The target is small ribosomal subunit protein bS6 from Spirochaetota.

Target sequence: MFILDPREELDLLKNSLKELFKENGAEILEEKEMGLRKLAYPIKKRDKGFYYLLNLKSEPSKNEFLKKELNLKEPVMRYIFVNQEK

Starting binder sequence: SKIAEIRRILDTEPDDEVALRRAVNLLVEVVRRYAVSSISRNWAYLIKDYVDNGNVTFEVGKDGAHLSPVEAALIVLRVLVEGVAEEIAHQ

Predicted complex (target, then binder):
């Protein structure tokens, strides 16, 4: 799950996220825009964020690189990776 | 309604683990009974698996990297509940 800065070009940002994952061997299975929602507390002085869900099939060996790249994407305010183990 | 009860639990229950377990059990009942998107159902079951089996991991980055798995799961569940409610309302 991604919480995106609502002041950014959201379509471009979502496409950039999907391309980052695709370029690193991940398969995008499903996506859903949860929309603009109020934050429990401000992030970067925003009281709202754009919530975006992706279901991915990814290579575990790439996870550290993907997290580093996400940390550099300033419009990504927060991310929550949820991994299902066997 | 079950959605209203989920919201009440999330707003009033002081124990995060109890709140998560009670809320997700009701949300799974909702997604089984109503026509919701497959991604919403899959995410609800993902949280349910975390609560029941501990077979799910959460990795939070950027703002919120200090959050516990239970706190992260509650953030996801709060968003998911409202998304499911909207899906049902538009049928």
């Amino acid at each position: 799950m991604f919480i995106l800065d609502p002041r950014e070009e959201l379509d471009l940002l979502k496409n950039s996220l999907k391309e980052l994952f695709k370029e690193n061997g991940a398969e995008i299975l499903e996506e859903k825009e949860m929309g603009l929602r109020k934050l429990a507390y401000p992030i970067k002085k925003r009281d709202k964020g754009f919530y975006y869900l992706l279901n991915l099939k990814s290579e575990p060996s790439k996870n550290e690189f993907l997290k580093k790249e996400l940390n550099l994407k300033e419009p990504v305010m927060r991310y929550i990776f949820v991994n299902q183990e066997k | 309604s079950k959605i209203a009860e989920i919201r009440r639990i999330l707003d009033t229950e002081p124990d995060d683990e109890v709140a998560l377990r009670r809320a997700v059990n009701l949300l799974v009942e909702v997604v089984r009974r109503y026509a919701v998107s497959s991604i919403s159902r899959n995410w609800a079951y993902l949280i349910k698996d975390y609560v029941d089996n501990g077979n799910v991991t959460f990795e939070v980055g950027k703002d919120g990297a200090h959050l516990s798995p239970v706190e992260a799961a509650l953030i996801v569940l709060r968003v998911l509940v409202e998304g499911v409610a909207e899906e049902i309302a538009h049928q």

All structures and binding outcomes here are computed predictions, not measurements.

## Variant 1

Does a binder with S to G at position 40, L to F at 46 and N to T at 55 match, exceed or fall short of the starting design? It is predicted to fall short, so the start remains the reference. F46 covers target V82 and Q84 as leucine did, but T55 loses the backbone hydrogen bond with target E85, and G40 no longer grazes target K32.

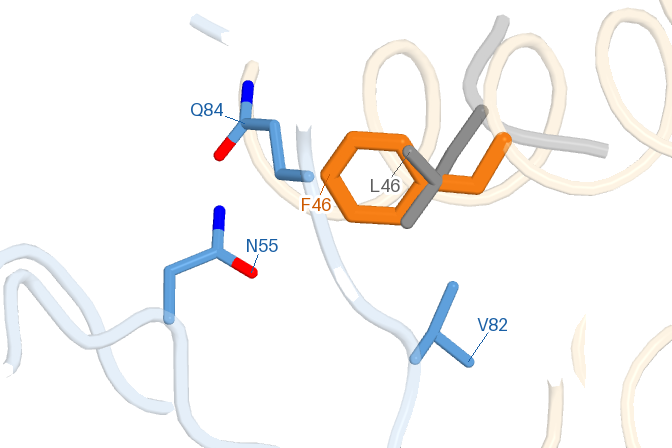
L to F at position 46 near target V82 and Q84, with the old side chain gray, the new one orange and target residues blue. These views use one predicted model apiece and draw its polar contacts as dashes; the text counts only contacts that most of the models share.

## Variant 2

Say we substitute S to T at position 37 and G to Y at 83: gain, loss or no change? A predicted loss. T37 changes little. Y83 settles against target K32 and M34, but binder E87 loses its salt bridge to K32, perhaps crowded out by the ring.

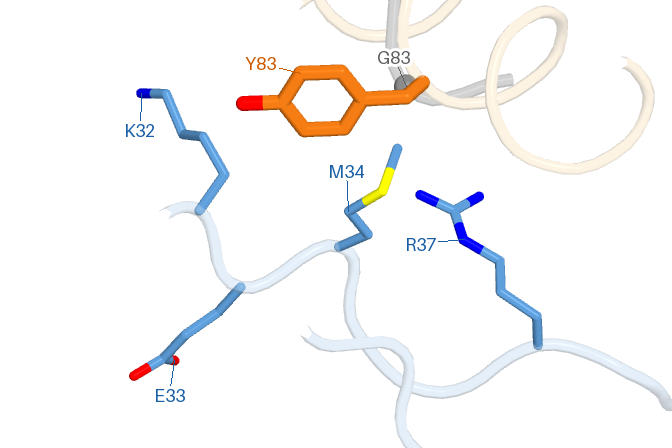
G to Y at position 83, near target K32, M34 and R37.

## Variant 3

Good or bad for binding: D to L at position 63 and I to A at 75? Bad, by prediction. Leucine cannot keep the salt bridge to target R78, and the loop's backbone bonds to target M77 and R78 also disappear. The small A75 hardly reaches target I80, where isoleucine packed.

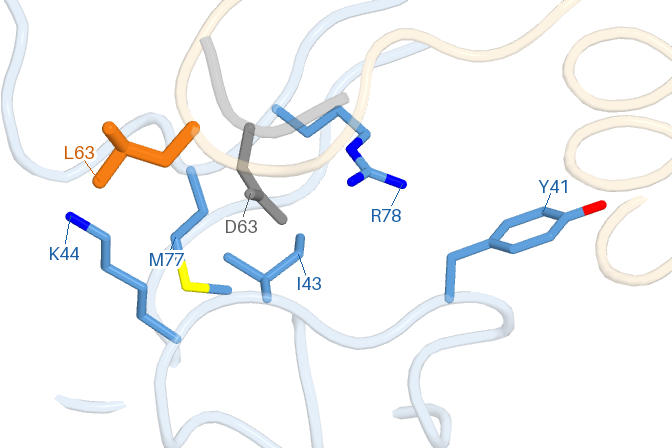
D to L at position 63, near target I43, M77 and R78.

## Variant 4

Do S to P at position 37, F to M at 58 and L to M at 67 improve the fit? No, modelled binding is about unchanged. P37 gives up only a glancing contact, M58 takes over the packing on target V82, and M67 reaches target Y41 without evident benefit.

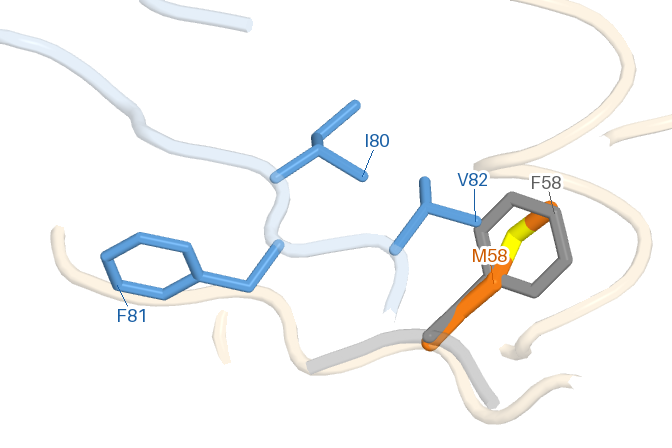
F to M at position 58, near target I80, F81 and V82.

## Variant 5

Should N to Y at position 55 and V to F at 76 be avoided? As a pair, yes: predicted binding drops. Binder N55 made a backbone bond with target E85, and V76 sat against target M1 and I80. The variant cannot be placed reliably, so its contacts offer no explanation.

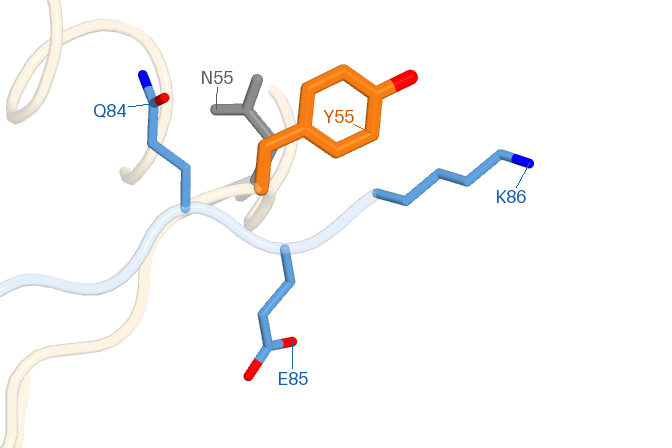
N to Y at position 55, near target Q84, E85 and K86.

## Variant 6

Does L to F at position 67 with E to A at 82 match, exceed or fall short of the reference? It roughly matches it in the model. F67 packs against target Y41 and R78, but binder D63 loses its hold on target I43 and M77, a possible trade-off. Position 82 only brushes target R37 either way.

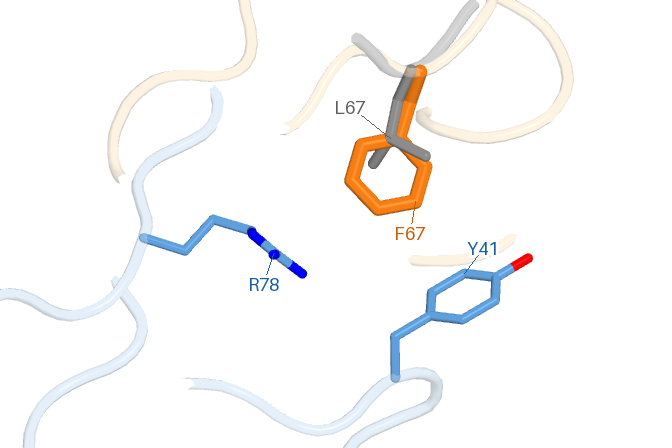
L to F at position 67, near target Y41 and R78.

## Variant 7

Say we substitute E to I at position 59, K to H at 62 and E to F at 86: what happens? A large predicted loss. The old acids paired with target K67 and R37, while binder K62 hydrogen-bonded to the backbone of target L70, K73 and V76. No dependable pose emerges, and no single substitution can be blamed.

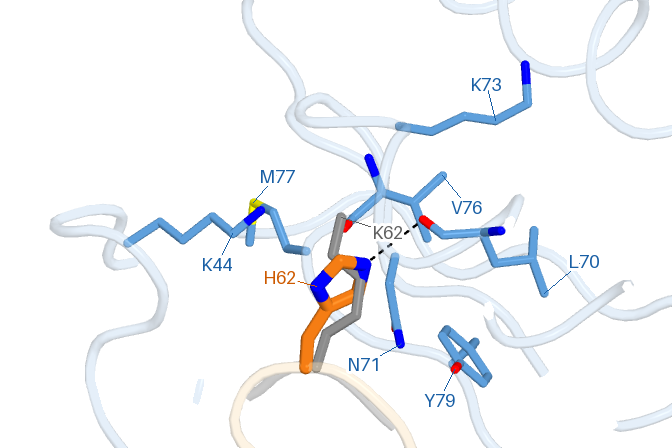
K to H at position 62, near target L70, K73 and V76.

## Variant 8

Good or bad: H to Q at position 66 and I to V at 75? Neither, by prediction. H66 only skimmed target Y41, so there is little to lose, and V75 preserves the packing on target I80.

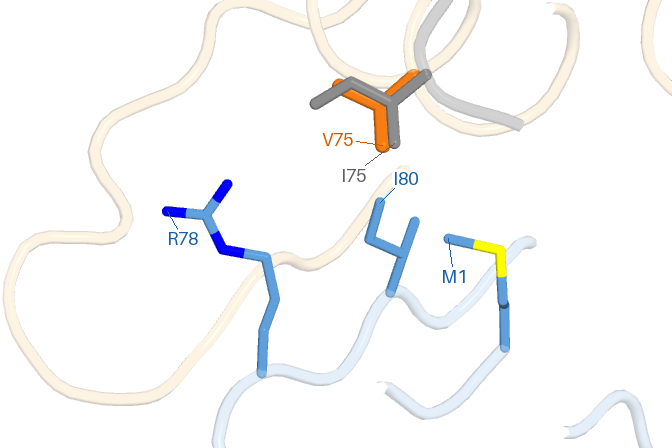
I to V at position 75, near target M1, R78 and I80.

## Variant 9

Do S to L at position 40 and I to E at 75 improve the fit? Yes, predicted binding improves, and this becomes the reference. L40 packs against target K32 and M34, where serine hardly reached. E75 keeps the contact with target I80 and adds packing on M1, a hydrogen bond to Y51 and a salt bridge to R78. Glutamate may suit this mixed pocket because its carbon stem can pack while its tip finds polar partners, though either substitution could drive the gain.

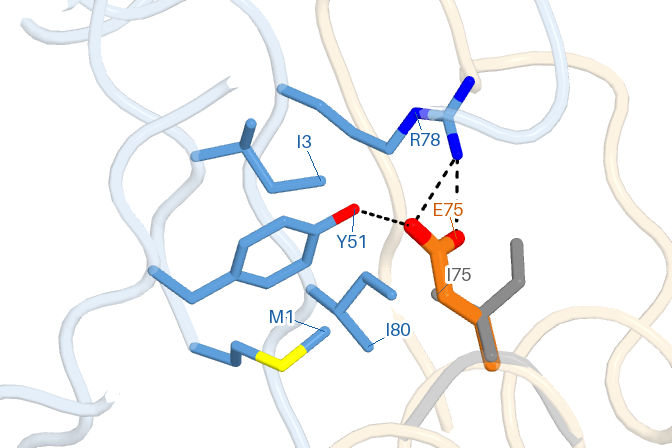
I to E at position 75, near target M1, Y51, R78 and I80.

## Variant 10

Should E to R at position 59 and A to D at 72 be avoided? Together, yes: modelled binding falls. R59 pairs with target E64 but faces the like charge of target K67, formerly a salt-bridge partner. D72 trades packing on target I80 for a salt bridge to R78, and binder E75 loses its bond to target Y51.

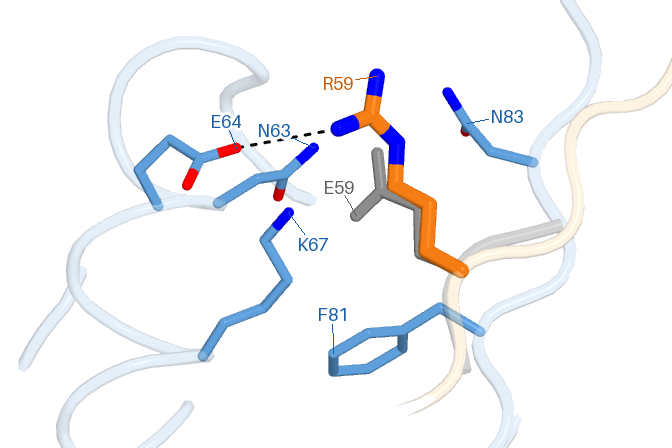
E to R at position 59, near target E64 and K67.

## Variant 11

Does L to R at position 40 with K to R at 62 match, exceed or fall short of the reference? It is predicted to fall far short. R40 still packs but brings positive charge beside target K32, which loses its salt bridge with binder E87. R62 gains a salt bridge to target E74, yet nears the positive K44 and drops the backbone bonds to L70 and K73. Both repulsion and altered bonding may contribute.

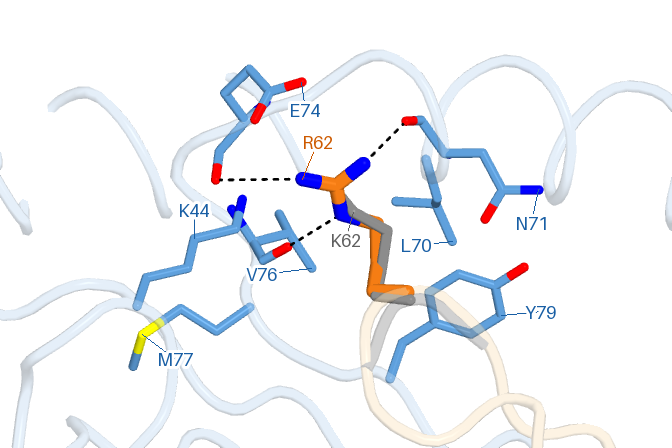
K to R at position 62, near target K44, N71 and E74.

## Variant 12

Say we substitute L to K at position 46, F to K at 58 and E to N at 86: gain or loss? No real change is predicted. Both lysines loosen their grip on target V82, and N86 forfeits the salt bridge to target R37. Binder I47 now packs on V82, which may compensate.

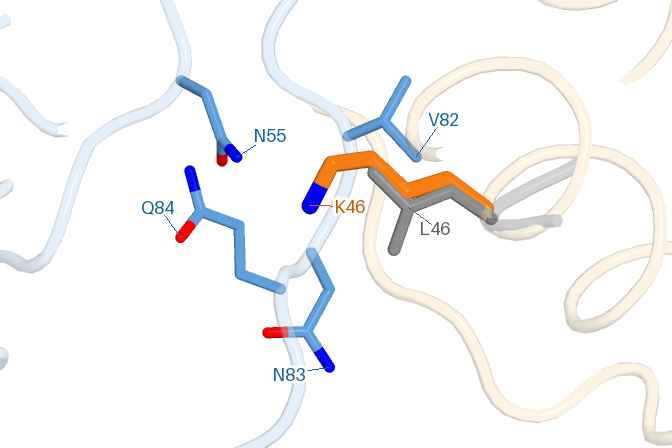
L to K at position 46, near target V82 and Q84.

## Variant 13

Good or bad: N to R at position 42 and L to F at 67? Good, by prediction, and both carry into the new reference. R42 turns a hydrogen bond with target E30 into a salt bridge, while F67 lies against target Y41 and R78. Since F67 brought no net gain in variant 6, the charge pair is the likelier contributor.

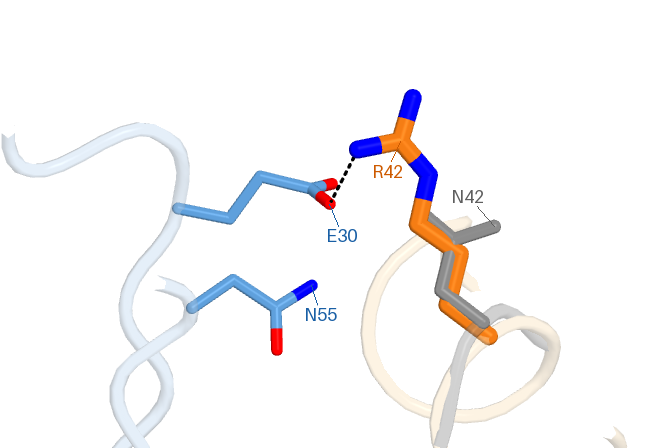
N to R at position 42, near target E30 and N55.

## Variant 14

Do Y to N at position 34 and F to L at 67 improve the fit? No, computed binding stays about level, and the reference stands. Position 34 has no lasting target contact either way. L67 surrenders the packing on target Y41 and R78, again suggesting that the ring adds little.

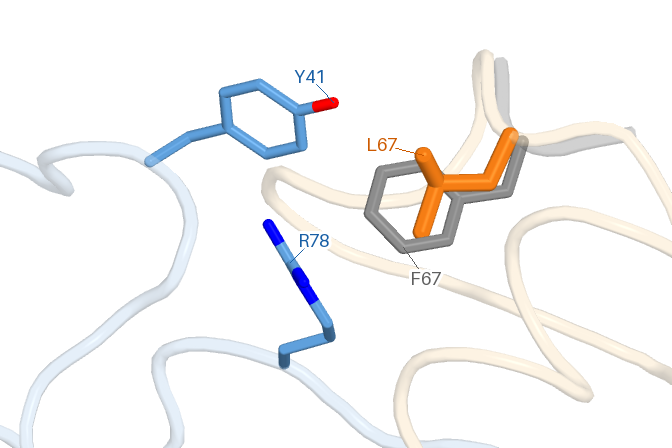
F to L at position 67, near target Y41 and R78.

## Variant 15

Should I to V at position 39 and E to R at 59 be avoided? Not necessarily: the pair is predicted to be neutral, though it is not kept. V39 loses the backbone bond to target E30 and packing on E31 and N55. R59 again faces target K67 but keeps its backbone bond with F81. This hints that the K67 salt bridge is dispensable and that D72 contributed to variant 10's drop.

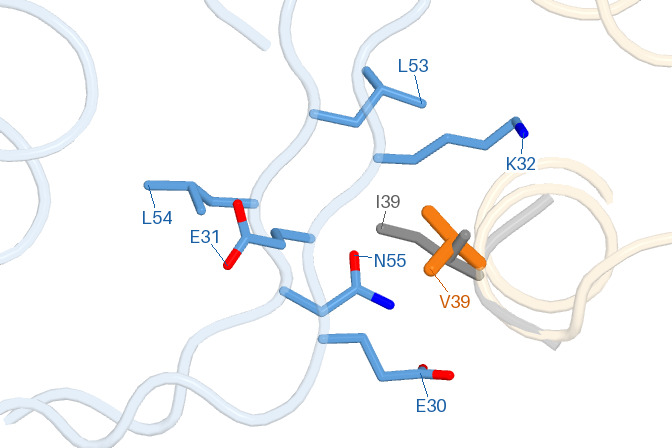
I to V at position 39, near target E30, K32 and L53.

## Variant 16

Does W to Y at position 43, with E to F at 59 and V to I at 76, match, exceed or fall short of the reference? It is predicted to exceed it and becomes the reference. Y43 keeps packing on target L53, gives up M1 and V82, and moves its hydrogen bond from N55 to the backbone of L54. F59 exchanges the salt bridge to target K67 for packing against K67 and Y79, and removes an acid from beside target E64. I76 covers target M1 and I80 as valine did. Their separate contributions are unknown.

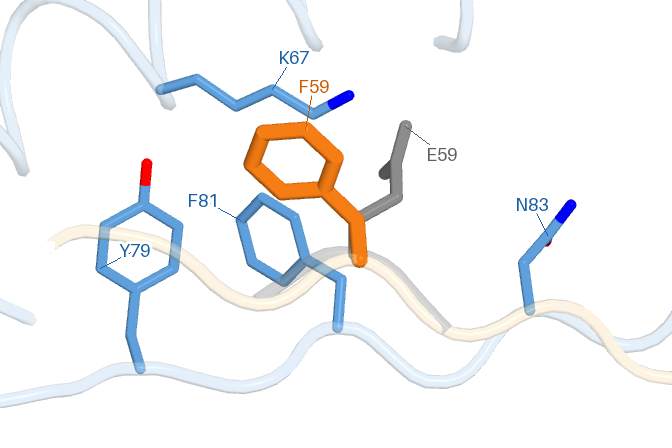
E to F at position 59, near target K67, Y79 and F81.

## What the target wants

Variant 16 is the best design overall, with a confidently modelled interface and far better predicted binding than the start.

Final binder sequence: SKIAEIRRILDTEPDDEVALRRAVNLLVEVVRRYAVSSILRRYAYLIKDYVDNGNVTFFVGKDGAHFSPVEAALEILRVLVEGVAEEIAHQ

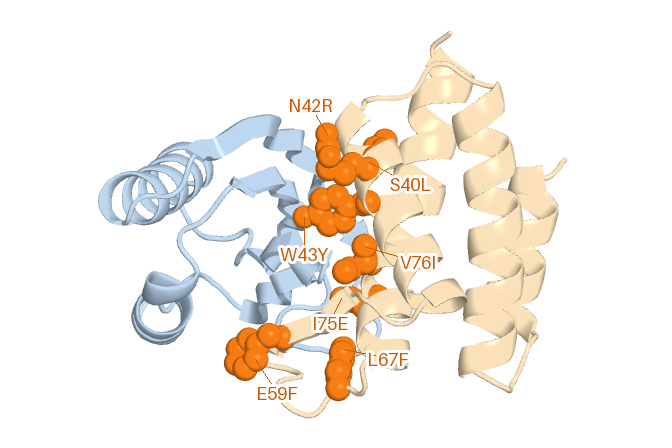
The final complex, with the target pale blue, the binder pale orange and side chains that differ from the start as orange spheres.

The predictions favor a binder strand whose backbone at positions 57, 59 and 61 pairs with target N83, F81 and Y79, with an aromatic ring suiting position 59. In the following loop, they favor lysine at 62 to bond with the target backbone and aspartate at 63 to pair with target R78. Glutamate at 75 engages R78 too, along with target Y51.

On the binder's helices, they favor nonpolar side chains at 39 and 40 against target K32, M34 and L53, and at 76 and 79 around target M1, with tyrosine at 43 reaching the target backbone. Arginine at 42 accompanies a gain, although its salt bridge to target E30 is not evident in the final model. Positions 58, 67 and 86 appear more forgiving.

The predictions argue against positive charge at 40, replacing K62 or D63, shrinking 75 to alanine, and bulky rings at 76 or 83. Each warning comes from substitutions made in combination, so it remains an inference.